# Shaping a nanobody against an ASCH domain-containing protein

Target, an ASCH domain-containing protein: MTDHQSLPRAEFGFPGPLRDRLVAAVLSGAKTTTTSLAVGYRVAGEPLPQVGGRSVLVDSAERPLAVLETVEVRVLPLGHVELAHAVDEGEGHATLAAWRADHEAFWHSPELRASLGDPEFTVDDGTEVVTERFRVERRL

Starting nanobody: EVQLVESGGGLVQAGGSLRLSCAASGSIRGLNFMGWYRQAPGKQRVVVASIFGRSSINYSNSVKGRFTISRDNAKNTVYLQMNSLKPEDTAVYYCWLIRSRLDRYWGQGTQVTVSS

Predicted starting complex, target first:
Amino acid sequence: MTDHQSLPRAEFGFPGPLRDRLVAAVLSGAKTTTTSLAVGYRVAGEPLPQVGGRSVLVDSAERPLAVLETVEVRVLPLGHVELAHAVDEGEGHATLAAWRADHEAFWHSPELRASLGDPEFTVDDGTEVVTERFRVERRL
Amino acid sequence: EVQLVESGGGLVQAGGSLRLSCAASGSIRGLNFMGWYRQAPGKQRVVVASIFGRSSINYSNSVKGRFTISRDNAKNTVYLQMNSLKPEDTAVYYCWLIRSRLDRYWGQGTQVTVSS
Repeated sequence: MTDHQSLPRAEFGFPGPLRDRLVAAVLSGAKTTTTSLAVGYRVAGEPLPQVGGRSVLVDSAERPLAVLETVEVRVLPLGHVELAHAVDEGEGHATLAAWRADHEAFWHSPELRASLGDPEFTVDDGTEVVTERFRVERRL
Repeated sequence: EVQLVESGGGLVQAGGSLRLSCAASGSIRGLNFMGWYRQAPGKQRVVVASIFGRSSINYSNSVKGRFTISRDNAKNTVYLQMNSLKPEDTAVYYCWLIRSRLDRYWGQGTQVTVSS
């Protein structure tokens, strides 16, 4: 039981309805992937996620619910992201175009551009993204 | 139900200083994107300072060298220290916090007025 106390926390959103929905999606298996910009890791000074990495999923009351394990990490061009990956993000996208539009709206936001230090930042099919697949290793 | 509450605005003479605070109702530790933007009357908002992750801090050219953004994770608070204020800095200042694409929050704003 206490071995998970040393793991980083997998906090999906702030506590509240969004966290409740994302936690439910992870526990049900509807959400098993995520996508982020590769440049974000470099600018933030953070290491890429690693296969075998573990984290603790917490609910809105900050109670540990599950240990998540990263089972796949890829760095690939945005144009190579497959529909199956986009569906597995658990947000109800039926097409890559819809998935892409939602992500580009965020990636081109003033806040993200300022955080990257590039007010004209744009993505295209050659832009590198980091995809992760994870699983619920055990429930707590 | 996340709340961001700004404070510390007010009226100050040119050359003066103010420190803005933005208290979050939840933890700000980790890889959060956070920052400040301002909006003057009749103008579009402009991001003036941002923190991204542990080490990336950016400022707009108009405030670089005068403003300093910082964070206190124990208090879940983001600060903006504003020195050498100019009348052009007059605006409503808003803090923002982004954990992810789906998880974005903005405060209600605090007025800063710099008189000549």

The site combines target helices (including Val43, Ala44, Phe106 and Glu111 to Leu116) with loops bearing Phe14, Glu46 and Glu91. The binder meets it with all three CDR loops and some framework. Numbering runs sequentially along each chain, not by an antibody scheme.

Every structure and outcome here is a computer prediction, not a laboratory measurement. Each trial changes the incumbent, the best design so far.

## Trial 1: Gly53Phe + Leu102Phe

Problem: Binder Gly53 (CDR2) grazes target Ala44, and binder Leu102 (CDR3) meets target Leu18 and Glu91. Is the predicted effect of two phenylalanines on affinity positive, negative or null?

Solution: Negative, so the incumbent stays. Phe53 meets target Ala44 and Glu46, and Phe102 adds target Leu22. Binder Phe52, however, loses target Ser115 and Leu116, suggesting that added bulk displaces CDR2.

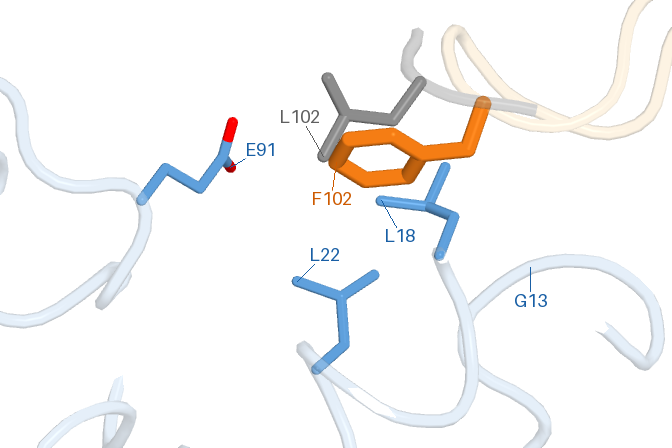
Leu102Phe beside target Leu18, Leu22 and Glu91, with the old side chain gray, the new one orange and target residues blue. Here and below, any dashes link polar atoms that lie close in one sampled model; only those that persist from model to model count as bonds in the text.

## Trial 2: Ser56Glu

Problem: Binder Ser56 (CDR2) rests against target Val43. Does glutamate leave the target bound more firmly in the prediction?

Solution: No, far less firmly, and no reliable pose emerges. A longer, charged side chain probably suits this hydrophobic neighbor poorly.

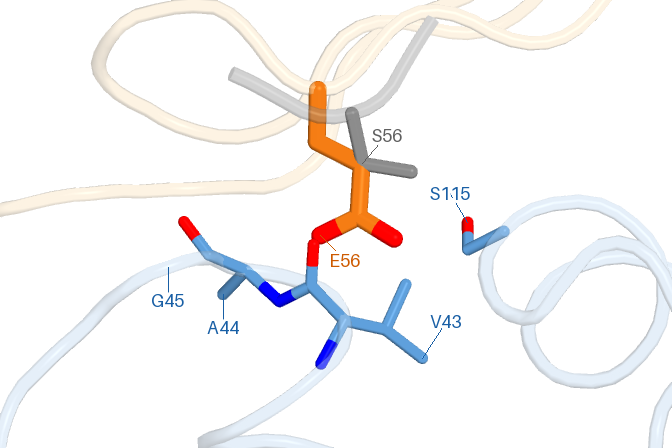
Ser56Glu overlaid on the earlier pose, near target Val43 and Ala44.

## Trial 3: Phe52Tyr

Problem: Binder Phe52 (CDR2) touches target Gly40, Val43, Ala44, Ser115 and Leu116. True or false: tyrosine boosts predicted affinity.

Solution: False; it stays about level, and Phe52 remains. Tyrosine keeps those contacts and hydrogen-bonds to the target's Gly40 backbone, perhaps only repaying the cost of shedding water.

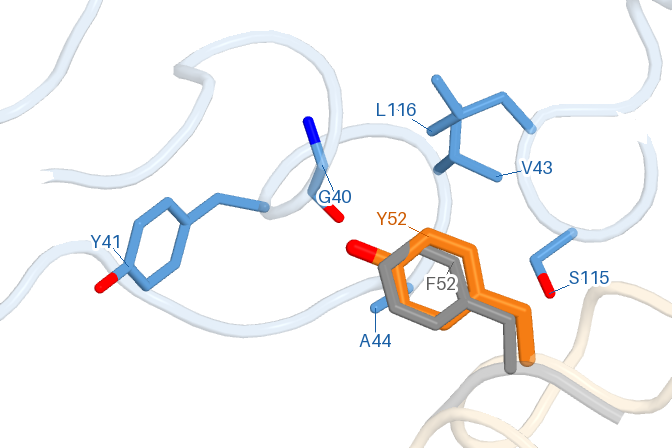
Phe52Tyr among target Gly40, Val43, Ala44, Ser115 and Leu116.

## Trial 4: Phe33Tyr + Phe52Leu

Problem: Binder Phe33 (CDR1) meets target Phe106 and Leu112, while Phe52 spans the patch around target Val43. Which way does predicted affinity move with tyrosine and leucine?

Solution: Sharply upward, making a new incumbent. Tyr33 contacts target Leu112 and Ser115, and Leu52 keeps target Val43, Ala44 and Ser115. Binder Ala24 and Tyr105 gain contacts with target Phe14. The binder may seat better overall, though neither change can be credited alone.

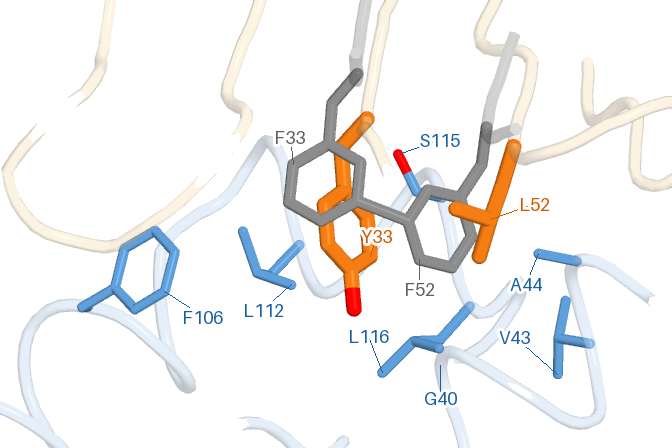
Phe33Tyr + Phe52Leu with target Val43, Ala44, Leu112 and Ser115.

## Trial 5: Ser27Gln + Trp96Lys

Problem: Binder Ser27 (CDR1) brushes target Glu11 and Phe14, and Trp96 (CDR3) lies against target Glu111. Do glutamine and lysine have a positive, negative or null predicted effect?

Solution: Strongly negative, with no dependable pose. Lysine might seem a natural partner for glutamate, but tryptophan's broad ring may matter more. Gln27 could also contribute.

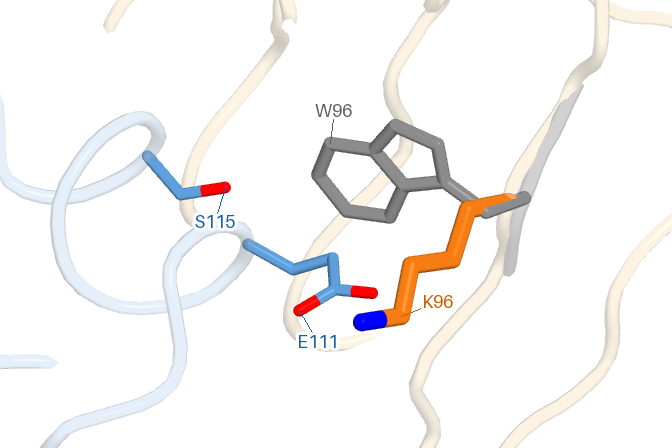
Trp96Lys overlaid on the earlier pose, near target Glu111 and Ser115.

## Trial 6: Arg101Pro

Problem: Binder Arg101 (CDR3) forms salt bridges with target Glu91 and Asp102 and touches target His103 and Phe106. Is proline expected to hold the target more firmly?

Solution: Yes, more firmly, and it joins the incumbent. Pro101 nestles against target Asp102, His103 and Phe106. Its salt bridges are gone, as is binder Arg99's to target Glu11. Proline may stiffen CDR3 in a shape that fits.

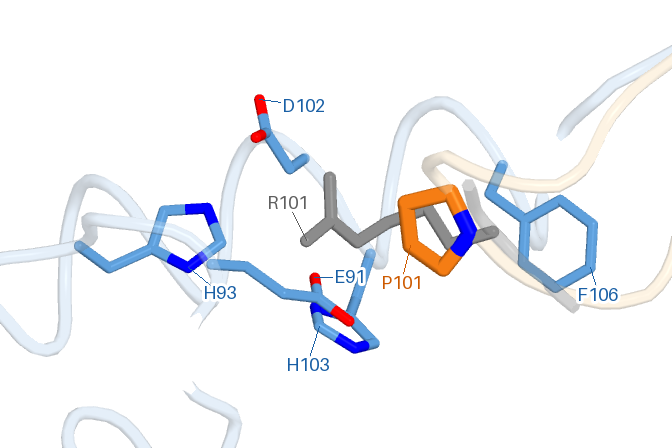
Arg101Pro with target Glu91, Asp102, His103 and Phe106.

## Trial 7: Tyr33Trp + Tyr105Phe

Problem: Binder Tyr33 meets target Leu112 and Ser115, and Tyr105 (CDR3) touches target Phe14 and hydrogen-bonds to its backbone. True or false: tryptophan and phenylalanine raise predicted affinity.

Solution: False; it falls steeply. Trp33 adds target Gly40 and Leu116, but Phe105 loses the hydrogen bond, and binder Trp106 loses its bond to target Glu111. Crowding, the missing hydroxyl or both may be responsible.

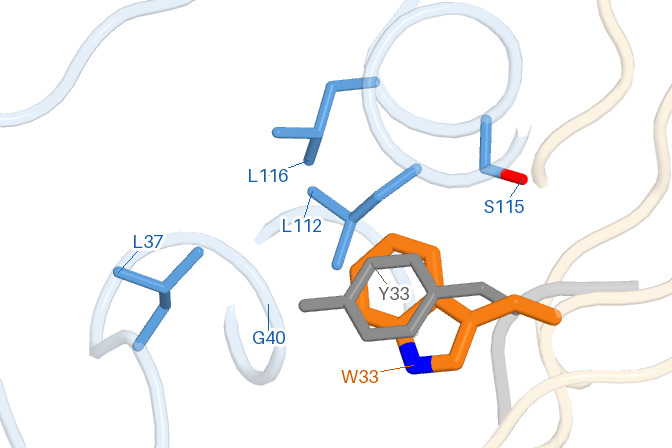
Tyr33Trp among target Gly40, Leu112, Ser115 and Leu116.

## Trial 8: Ile98Phe + Leu102Ser

Problem: In CDR3, binder Ile98 touches target Phe106, Glu111 and Leu112, and Leu102 touches target Leu18 and Glu91. Where does predicted affinity go with phenylalanine and serine?

Solution: Upward, and both changes carry forward. Phe98 keeps the same partners, while Ser102 hydrogen-bonds to target Glu91. The ring may fill a largely hydrophobic patch better, and a hydroxyl suits an acid, but their shares are unknown.

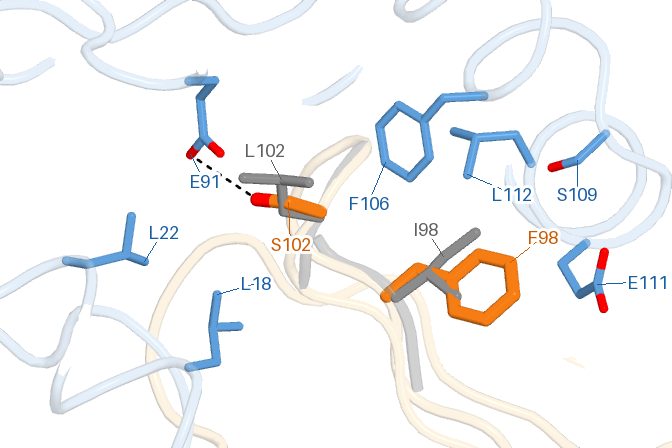
Ile98Phe + Leu102Ser with target Glu91, Phe106, Glu111 and Leu112.

## Trial 9: Phe98Ser + Pro101Met

Problem: Binder Phe98 covers target Phe106, Glu111 and Leu112, and Pro101 meets target Asp102, His103 and Phe106. Is the computed effect of serine and methionine positive, negative or null?

Solution: Strongly negative. Ser98 retains only target Phe106, while Met101 adds target Glu91 and His93. That reach apparently cannot offset lost packing and a more flexible loop.

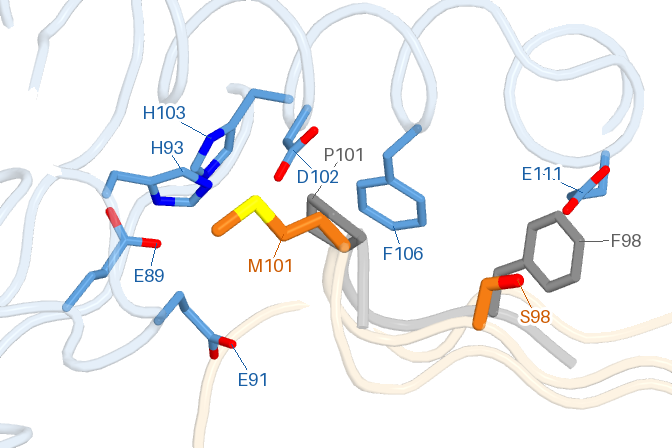
Phe98Ser + Pro101Met with target Glu91, His93, Phe106 and Glu111.

## Trial 10: Gly30Asn + Met34Leu

Problem: In CDR1, binder Gly30 skims target Glu46, and Met34 skims target Ser115. Do asparagine and leucine give a firmer predicted grip?

Solution: No, about as firm, so neither is kept. Asn30 hydrogen-bonds to target Glu46, while Leu34 stays peripheral. Binder Leu31 trades target Gly40 for Glu46, so gains and losses may cancel.

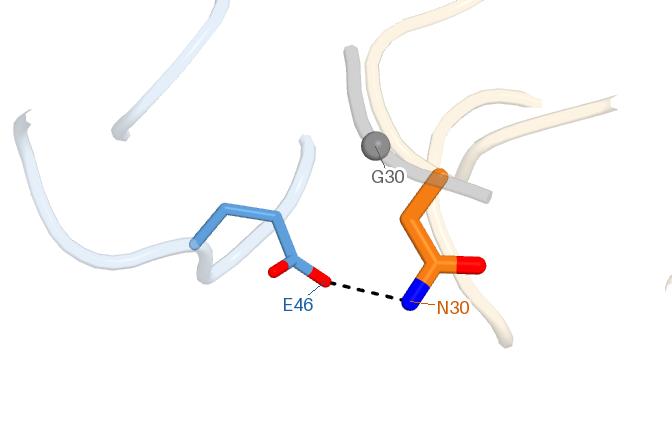
Gly30Asn beside target Glu46.

## Trial 11: Gly26Asn + Ser50Tyr

Problem: Binder Gly26 (CDR1) lightly touches target Glu11 and Phe14. Ser50 (CDR2) meets target Ser115 and hydrogen-bonds to the target's Ala114 backbone. True or false: asparagine and tyrosine boost modelled affinity.

Solution: False; it drops sharply. Asn26 makes little contact and Tyr50 keeps the bond, but binder Val47 leaves target Pro110, and contacts around target Phe14 rearrange. The ring may shift the binder, or losing glycine may strain CDR1.

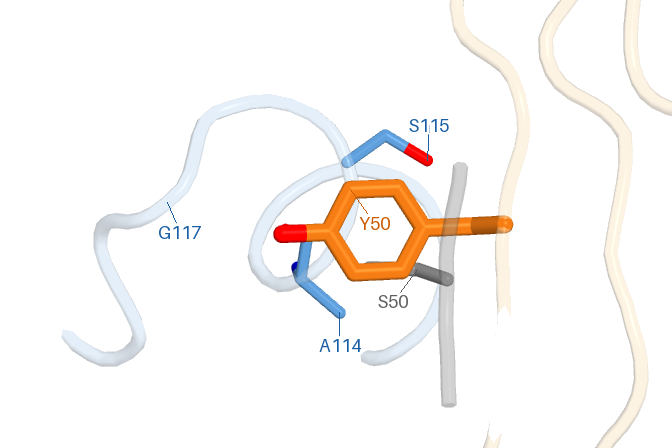
Ser50Tyr beside target Ala114 and Ser115.

## Trial 12: Gly30Asn + Pro101Arg

Problem: Binder Gly30 sits just by target Glu46, and Pro101 against target Asp102, His103 and Phe106. Which direction does predicted affinity take with asparagine and arginine?

Solution: Far downward, without a trustworthy pose. Since Asn30 seemed harmless in trial 10, losing proline is the likelier cause.

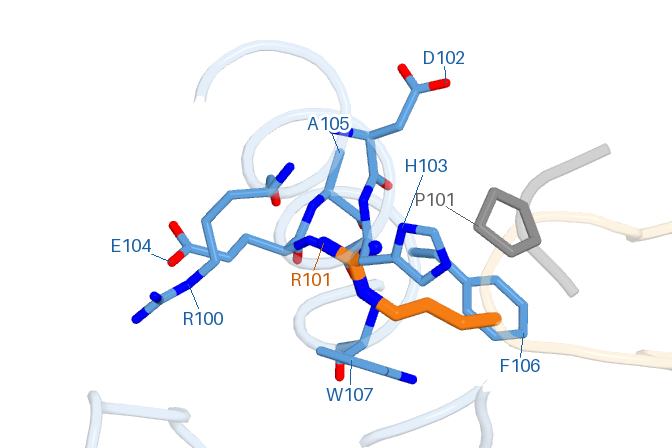
Pro101Arg overlaid on the earlier pose, near target Asp102, His103 and Phe106.

## Trial 13: Gly30Asn

Problem: Binder Gly30 makes only glancing contact with target Glu46. Is the predicted effect of asparagine alone positive, negative or null?

Solution: Essentially null, so Gly30 stays. The hydrogen bond to target Glu46 returns, and binder Leu31 again leaves target Gly40. This further implicates Pro101Arg in trial 12.

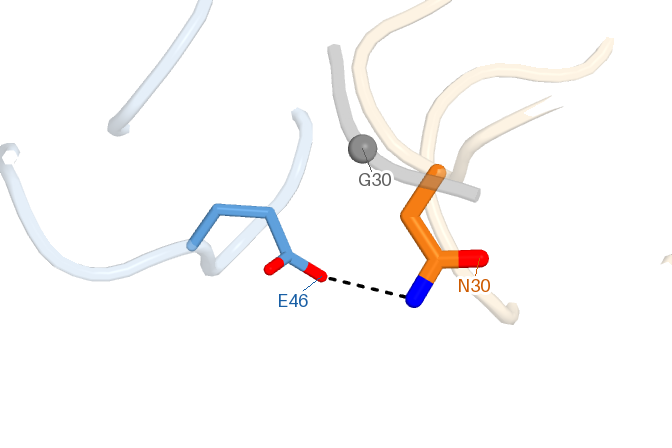
Gly30Asn next to target Glu46.

## Trial 14: Gly30Asn + Ser102Asp

Problem: Binder Gly30 grazes target Glu46, and Ser102 hydrogen-bonds to target Glu91. Are asparagine and aspartate predicted to bind the target more firmly?

Solution: No, less firmly. Asn30 bonds as before, but the new aspartate loses serine's bond and sits near target Glu91 and Asp102. With Gly30Asn neutral alone, repulsion between acids is the likely cause.

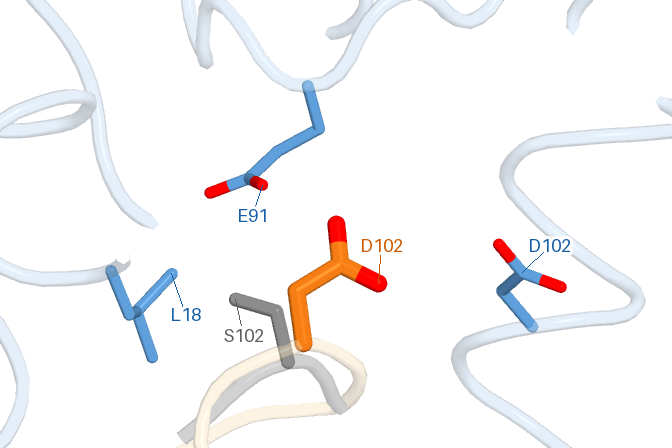
Ser102Asp with target Leu18, Glu91 and Asp102.

## Trial 15: Gly53Leu

Problem: Binder Gly53 scarcely reaches target Ala44. True or false: leucine increases predicted affinity.

Solution: False; it goes down, although Leu53 meets target Ala44 and Glu46 and binder Arg54 gains a salt bridge to the latter. The contacts do not explain this. Given trial 1, CDR2 may need glycine's smallness or backbone freedom.

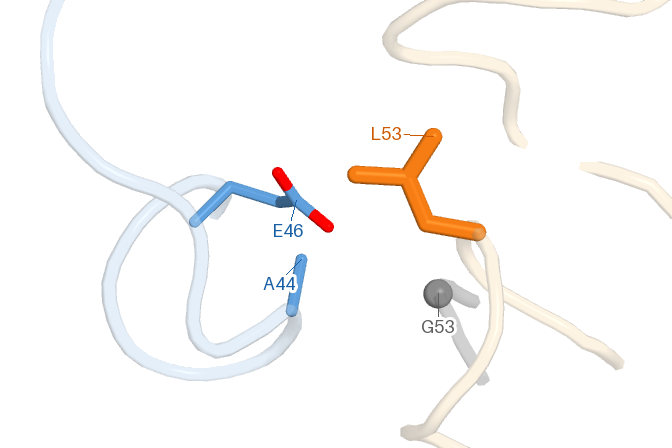
Gly53Leu beside target Ala44 and Glu46.

## Trial 16: Leu31Asp + Leu52Val

Problem: Binder Leu31 (CDR1) rests on target Gly40 and Tyr41, and Leu52 on target Val43 and Ala44. Which way do aspartate and valine move predicted affinity?

Solution: Downward. Asp31 meets target Ser36 and Tyr41 but approaches the like-charged target Glu132. Val52 touches target Ala44 and Ser115 but misses Val43. Repulsion and shorter reach could both contribute.

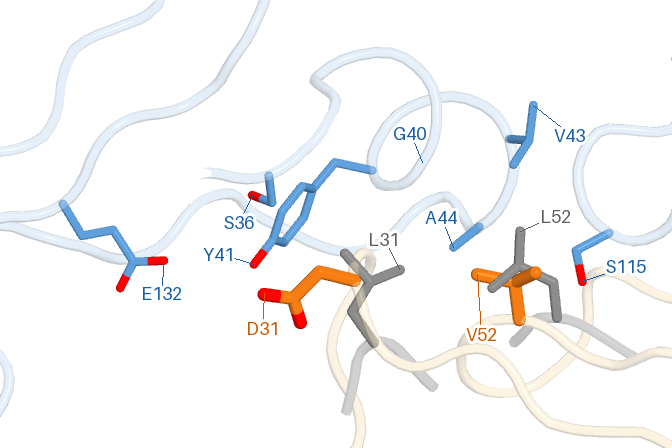
Leu31Asp + Leu52Val with target Tyr41, Val43, Ala44 and Glu132.

## Trial 17: Tyr33Arg + Phe98Met

Problem: Binder Tyr33 meets target Leu112 and Ser115, and Phe98 meets target Phe106, Glu111 and Leu112. Is the predicted effect of arginine and methionine positive, negative or null?

Solution: Strongly negative, and no pose can be trusted. Both rings around target Leu112 disappear, and a charge probably fits poorly there.

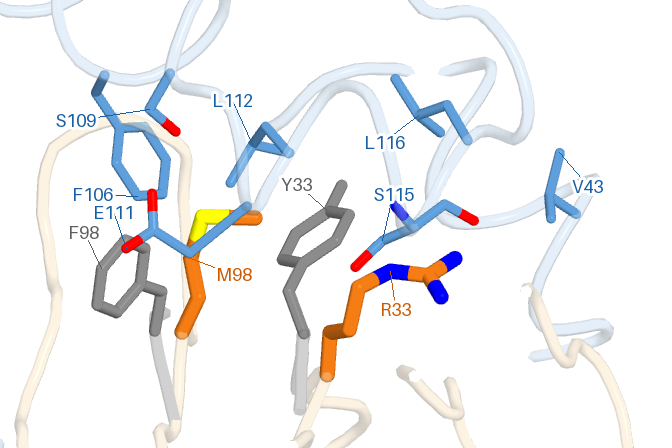
Tyr33Arg + Phe98Met overlaid on the earlier pose, near target Phe106, Leu112 and Ser115.

## Trial 18: Leu52Ile + Pro101Arg

Problem: Binder Leu52 contacts target Val43 and Ala44, and Pro101 contacts target Asp102, His103 and Phe106. Do isoleucine and arginine tighten predicted binding?

Solution: No, they loosen it greatly. Arg101 regains a salt bridge to target Glu91, but Ile52 misses target Val43, and binder Asn58 loses its bond to the target's Ala114 backbone. Trials 6 and 12 point to losing proline, though isoleucine may contribute.

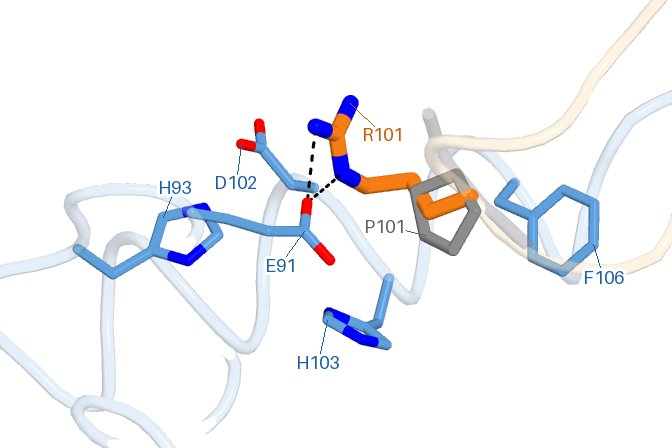
Pro101Arg with target Glu91, Asp102, His103 and Phe106.

## What this target wants

The best design, from trial 8, carries Phe33Tyr + Phe52Leu + Ile98Phe + Arg101Pro + Leu102Ser. It is predicted to bind far better than the start, with a confidently modelled interface.

Final nanobody: EVQLVESGGGLVQAGGSLRLSCAASGSIRGLNYMGWYRQAPGKQRVVVASILGRSSINYSNSVKGRFTISRDNAKNTVYLQMNSLKPEDTAVYYCWLFRSPSDRYWGQGTQVTVSS

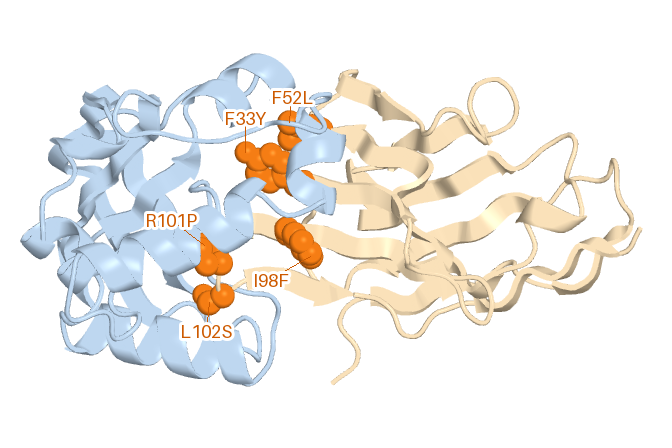
The final complex, with the target pale blue, the binder pale orange and side chains that differ from the start as orange spheres.

The predictions favor binder Tyr33 and Phe98 around target Leu112, Trp96 against target Glu111, and Tyr105 bonded to the target's Phe14 backbone. They favor leucines at binder positions 31 and 52, along target Gly40 to Ala44. Most of these preferences rest on paired changes.

Single changes support a rigid Pro101 against target His103 and Phe106, along with small Gly53 and Ser56. Binder position 102 appears to suit a small, neutral hydrogen-bond donor facing target Glu91, and Ser50 and Asn58 bond to the target's Ala114 backbone.

The predictions discourage acids at binder positions 31, 56 and 102, positive charges at 33 and 96, and added bulk at 50 and 53. Extra hydrogen bonds from positions 30 and 52 bring no clear predicted gain, and a salt bridge from 101 appears to be worth less than proline's fit.